Scientist: The target is the FAD assembly factor SdhE from Sterolibacterium: MNMNPPVLSPGRLRWHSRRALLELDLVLERFWQRQEQDGKPLDDEQAQILGELLQLEDHDLWDMLCGRQAVADPRWQALVATLAKV

The starting binder is a nanobody, numbered sequentially rather than by an antibody scheme: QVQLVESGGGLVQAGGSLRLSCAVSGRTDSTKEMGWFRQAPGKEREFVAGIRWLTGTTYVADSAKGRFTISRDNAKNSVYLQMDSLKPEDTALYYCAASRRLSPLGTMTESRVDYWGQGTQVTVSS

Predicted complex (target, then binder):
């Protein structure tokens, strides 16, 4: 890694979107299906935020999506809201 | 396993600066966050600053905001804490910390830390 945030490829992000928790795996798969349908790639900021969210353990990320846990990082709020609606 | 070795602590007058270093060795591919905690005598260990390893995103505790900066050097596998405008209340044993789990709380939490250094003493005289 260098001092600048890395640009995460869509392929790597989609790979890390596969989850053991079924409900979460399905949400992330629906997200990627919508991305494909829209044809608009994630911008660099969105890719960084998704990359951070995908580093959370399944239950931490799922608790945010379902509203059991507050979204403490304001940078995450918009993407978590998007994922919660897919 | 991950090993963490802190350096750069010492005695400094109020208003001065110090730079702490944490050399990281061993298996680092699973590390999600690194940071610094400190423990003053008679107090519980508290979060100071952290860095998310994937993105380089940093967080600094309110007590250190504007005065402390965390950074990393990937080539040297090291994390740094630049401490400026030091105050006597910054006197503490400073620990480097690493976690294999990203905290959902926007800061590192002590209970999720997997690896600790031995600590380096910072003493700020008035």

Where does it sit?

Colleague: On helices and loops carrying the target's acidic E52, E57, D60 and D73, alongside Q55, L56, R75 and W76. All the structures and effects here are model predictions, untested by experiment.

Scientist: The first round pairs R101->K with L105->I in CDR3. R101 rests against target E57, while L105 grazes target Q69 and A72. Worth it?

Colleague: Probably not; predicted binding falls sharply. No reliable bound arrangement emerges, and neither mutation can be blamed separately.

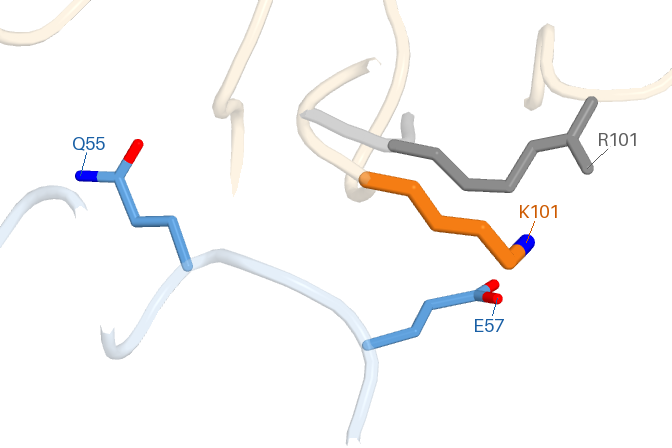
R101->K near target Q55 and E57, with the old side chain gray, the new one orange and target residues blue. These views use one predicted model apiece and draw its polar contacts as dashes; the discussion ignores those that don't recur across predictions.

Scientist: Do G106->N and E110->V in CDR3 gain affinity? G106 only brushes target A72, and E110 has no lasting contact.

Colleague: Yes, predicted affinity improves, making this the current lead. N106 lies against A72 and hydrogen-bonds to its backbone, while V110 stays out of steady contact. Binder L54 also reaches target E52, and binder T57 trades its hydrogen bond to E52 for contact with target R75. The asparagine may anchor the loop, but the gain belongs to the pair.

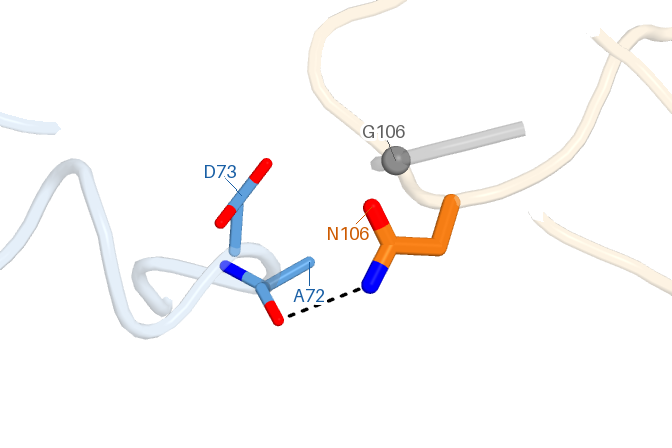
G106->N beside target A72 and D73.

Scientist: Does R52->Y in CDR2 weaken binding? The arginine forms salt bridges with target E52 and D73 and leans on W76, though near the target's positive R75.

Colleague: Yes, greatly, in the prediction. No convincing complex forms, plausibly because neutral tyrosine cannot replace those salt bridges.

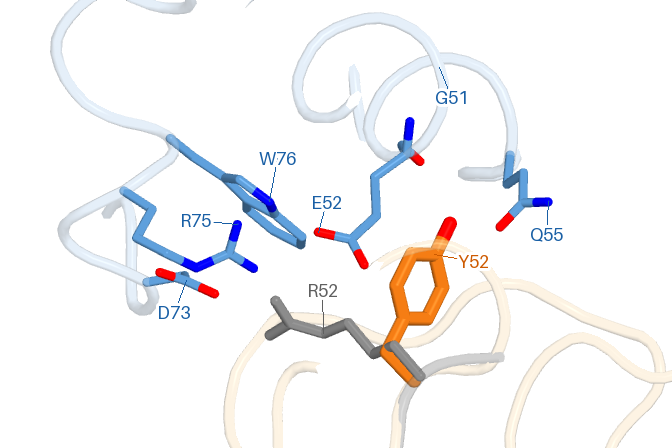
R52->Y overlaid on the earlier pose, with target E52, D73, R75 and W76.

Scientist: K32 in CDR1 touches target Q55. Does K32->Q strengthen the hold?

Colleague: No, modelled binding gets weaker. Glutamine still touches Q55, though binder T57 loses its packing against target R75. Removing a positive charge may be unhelpful on this acidic surface.

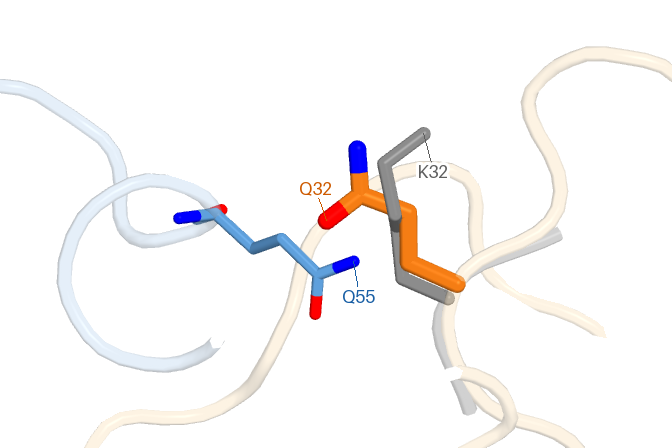
K32->Q beside target Q55.

Scientist: Is the binder worse than the current lead after R52->M and T57->Y? In CDR2, R52 bridges the two target acids and T57 hydrogen-bonds to target R75.

Colleague: Yes, it is predicted to bind far worse, with no dependable placement. Methionine keeps a long chain but loses the charge, and the bulky tyrosine may contribute too.

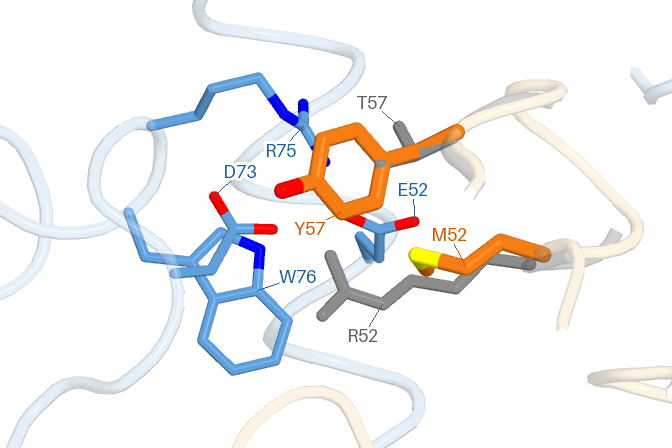
R52->M and T57->Y overlaid on the earlier pose, with target E52, D73, R75 and W76.

Scientist: P104 in CDR3 nestles against target L56 and D60. Is P104->N worth making?

Colleague: Probably not; binding is predicted to drop steeply, and the docking becomes uncertain. Proline probably supplies loop rigidity and a nonpolar surface for L56, both of which asparagine lacks.

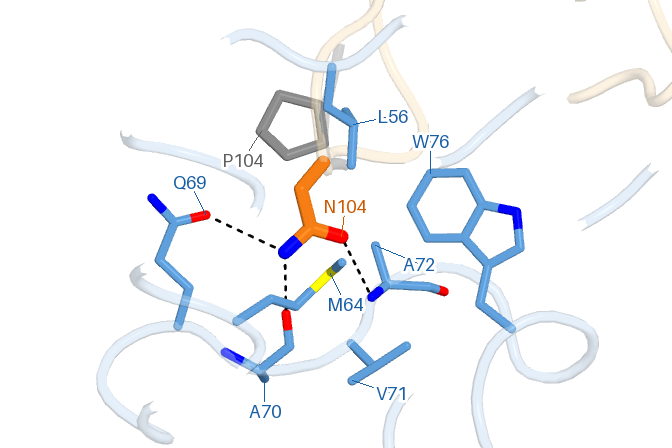
P104->N among target L56, M64, A72 and W76.

Scientist: Is T57->Q a gain-of-affinity mutation? That CDR2 threonine touches and hydrogen-bonds to target R75.

Colleague: Yes, computed affinity improves, and Q57 joins the current lead. It makes the same kinds of contact with R75, so the cause is unclear; perhaps the longer amide reaches it more comfortably.

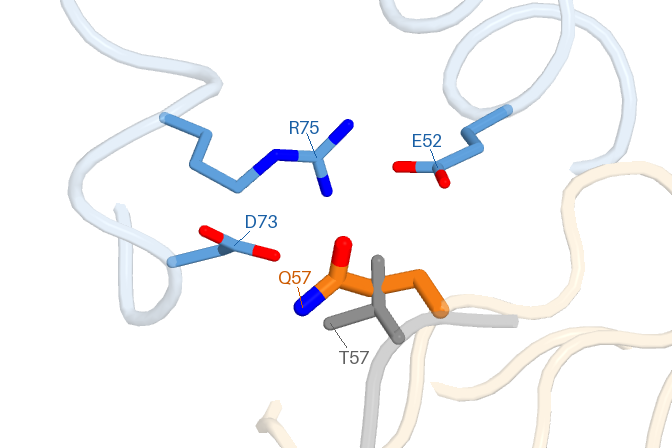
T57->Q near target E52, D73 and R75.

Scientist: Do R52->H and N106->V weaken binding? R52 holds its salt bridges, and N106 now rests on target D73.

Colleague: Yes, a large loss is predicted, with no credible bound structure. Histidine is shorter and mostly neutral, and valine's side chain cannot hydrogen-bond; either could matter.

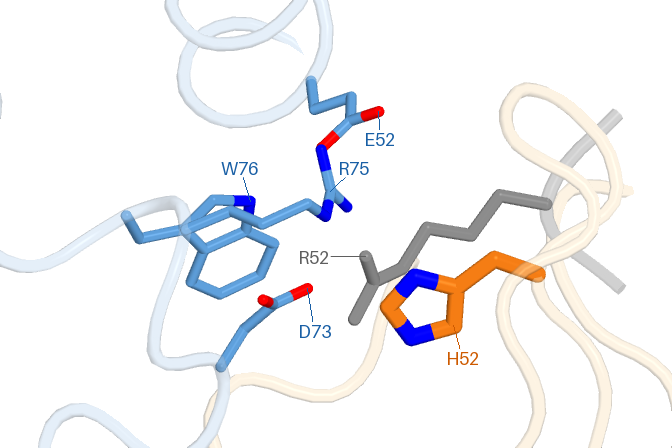
R52->H near target E52, D73, R75 and W76.

Scientist: Do T55->K and P104->A tighten the grip? T55 in CDR2 touches target Q48 and hydrogen-bonds to target E52; P104 meets target L56 and D60.

Colleague: No, predicted binding gets much weaker, and the binder finds no clear position. Losing threonine's hydrogen bond or proline's rigidity could explain it, but this round cannot separate them.

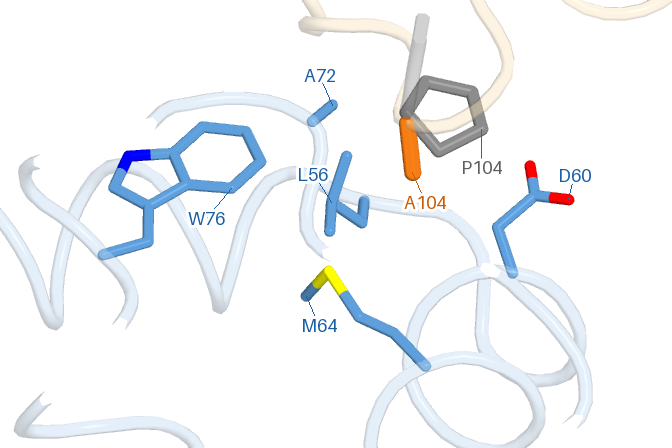
P104->A among target L56, D60 and W76.

Scientist: Is the binder worse with R52->H and N106->R? Both original residues contact target D73, and R52 also pairs with target E52.

Colleague: Yes, far worse by prediction, with no trustworthy complex. If losing R52 is the cause, an arginine at 106 does not make up for it.

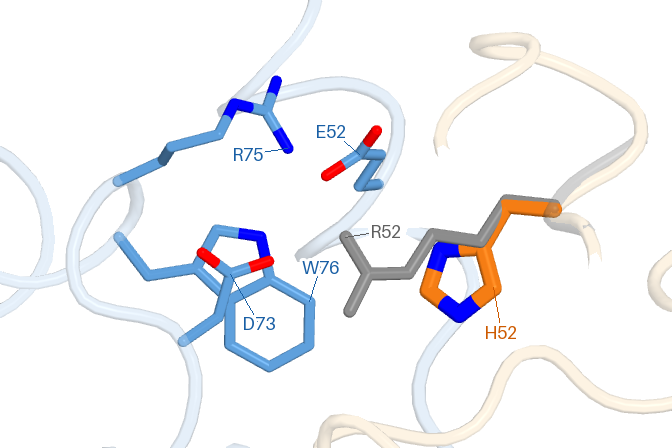
R52->H overlaid on the earlier pose, with target E52, D73, R75 and W76.

Scientist: How about R52->K alone, at the binder position bridging target E52 and D73? Worth it?

Colleague: Probably not; predicted binding falls a long way, leaving the placement unresolved. Charge alone seems insufficient. Arginine's broad, flat guanidinium may span both acids and lie against target W76 as lysine cannot.

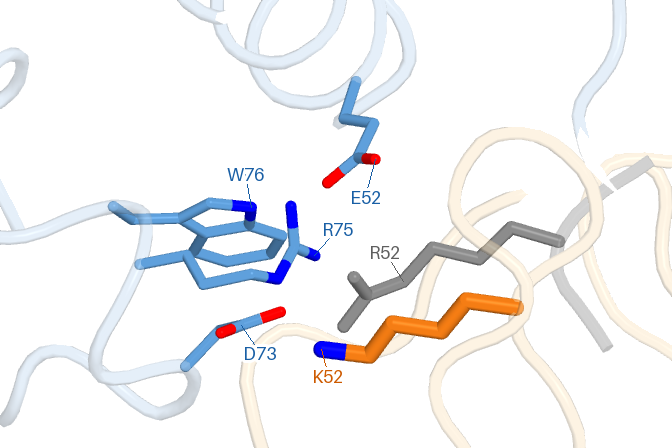
R52->K near target E52, D73, R75 and W76.

Scientist: Do K32->Y and R52->L raise affinity? They replace the binder residues that meet target Q55 and that acid pair, respectively.

Colleague: No, they greatly reduce predicted affinity, and no reliable fit appears. Leucine cannot form salt bridges, a likely cause, although the tyrosine's share is unknown.

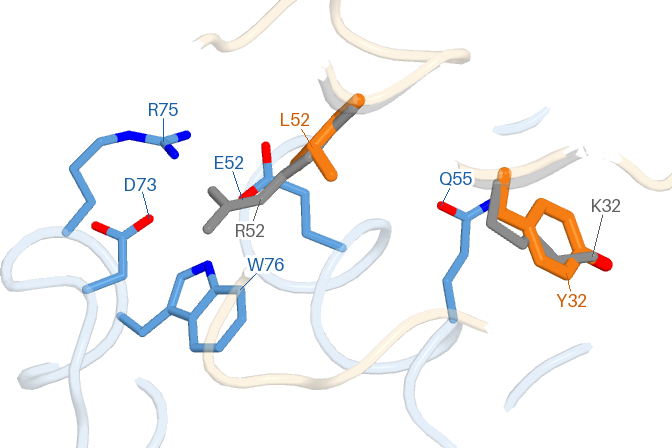
R52->L and K32->Y overlaid on the earlier pose, with target E52, Q55, D73 and W76.

Scientist: T107 in CDR3 has no persistent target contact. Does T107->Q weaken binding?

Colleague: No, predicted binding looks about the same, so the current lead keeps threonine. Glutamine makes no lasting contact either, which probably explains the indifference.

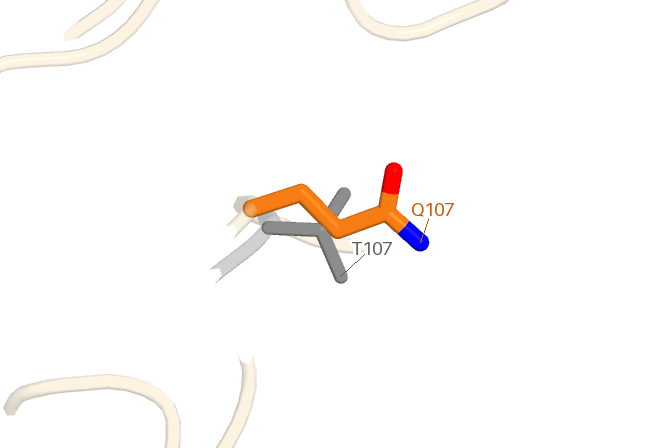
T107->Q, with no target residue near enough to draw.

Scientist: S99 in CDR3 also lacks steady contact. Does S99->A strengthen the hold?

Colleague: Yes, modelled binding strengthens, and A99 enters the current lead. Alanine does not engage the target either, so contacts don't explain the gain. An effect on loop shape is possible.

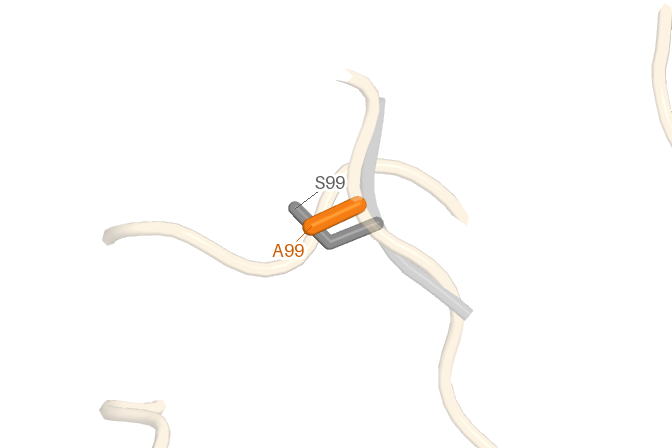
S99->A, with no target residue near enough to draw.

Scientist: Is the binder worse after R52->E? The arginine pairs with target E52 and D73 but sits close to target R75.

Colleague: Yes, it is expected to bind far worse, without a settled position. Repulsion from the acids probably outweighs any attraction to R75.

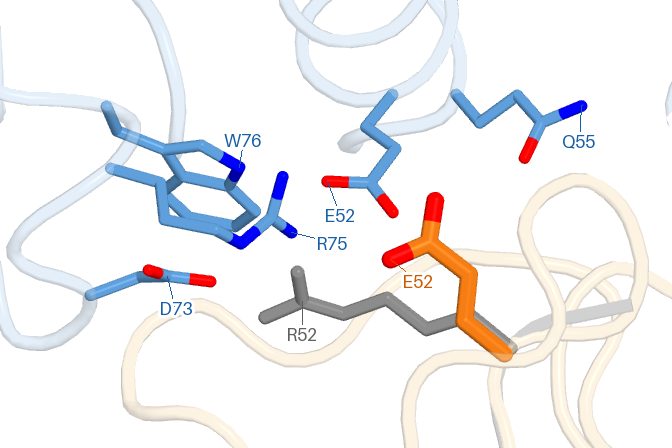
R52->E overlaid on the earlier pose, with target E52, D73, R75 and W76.

Scientist: With A99 in place and R52 still bridging the target's acids, is R52->K worthwhile?

Colleague: Probably not; a large loss is predicted again, with no convincing complex. Arginine's shape still appears to matter.

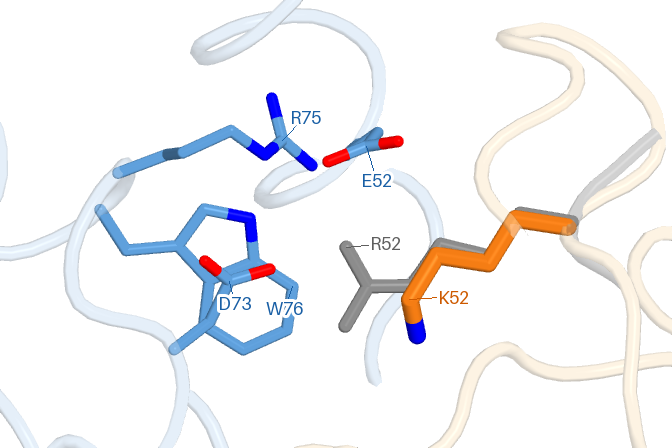
R52->K overlaid on the earlier pose, with target E52, D73, R75 and W76.

Scientist: Binder Q57 lies against target R75 and hydrogen-bonds to it. Does Q57->E gain affinity?

Colleague: No, predicted affinity drops sharply, and the bound arrangement is uncertain. Glutamate could in principle pair with R75, but the target's nearby E52 and D73 may repel it.

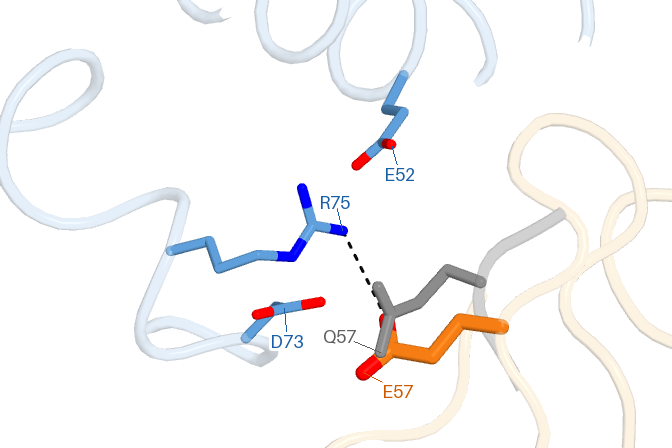
Q57->E near target E52, D73 and R75.

Scientist: Which design comes out best?

Colleague: The one carrying T57->Q, S99->A, G106->N and E110->V. It is predicted to bind far better than the start, with moderate confidence in its interface.

Its sequence is: QVQLVESGGGLVQAGGSLRLSCAVSGRTDSTKEMGWFRQAPGKEREFVAGIRWLTGQTYVADSAKGRFTISRDNAKNSVYLQMDSLKPEDTALYYCAAARRLSPLNTMTVSRVDYWGQGTQVTVSS

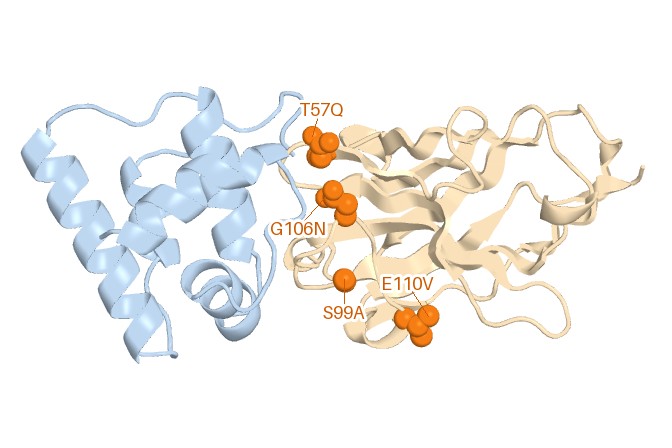
The final complex, with the target pale blue, the binder pale orange and the mutated side chains as orange spheres.

Scientist: So what does this target want from a binder?

Colleague: The predictions favor arginine at binder position 52, bridging target E52 and D73 against W76. They also favor neutral glutamine at 57 for target R75, proline at 104 against target L56 and D60, lysine over glutamine at 32, and alanine over serine at 99. N106, bonding to the backbone of target A72, is favored together with V110.

Binder L54, T55 and L102 cover the helix around target E52 and Q55, while binder R101 meets target E57 and R112 pairs with target D60, though none of these is varied alone. The predictions argue against replacing R52, even with lysine, giving up P104, or placing an acid at binder position 52 or 57, where the target's R75 has two acidic neighbours.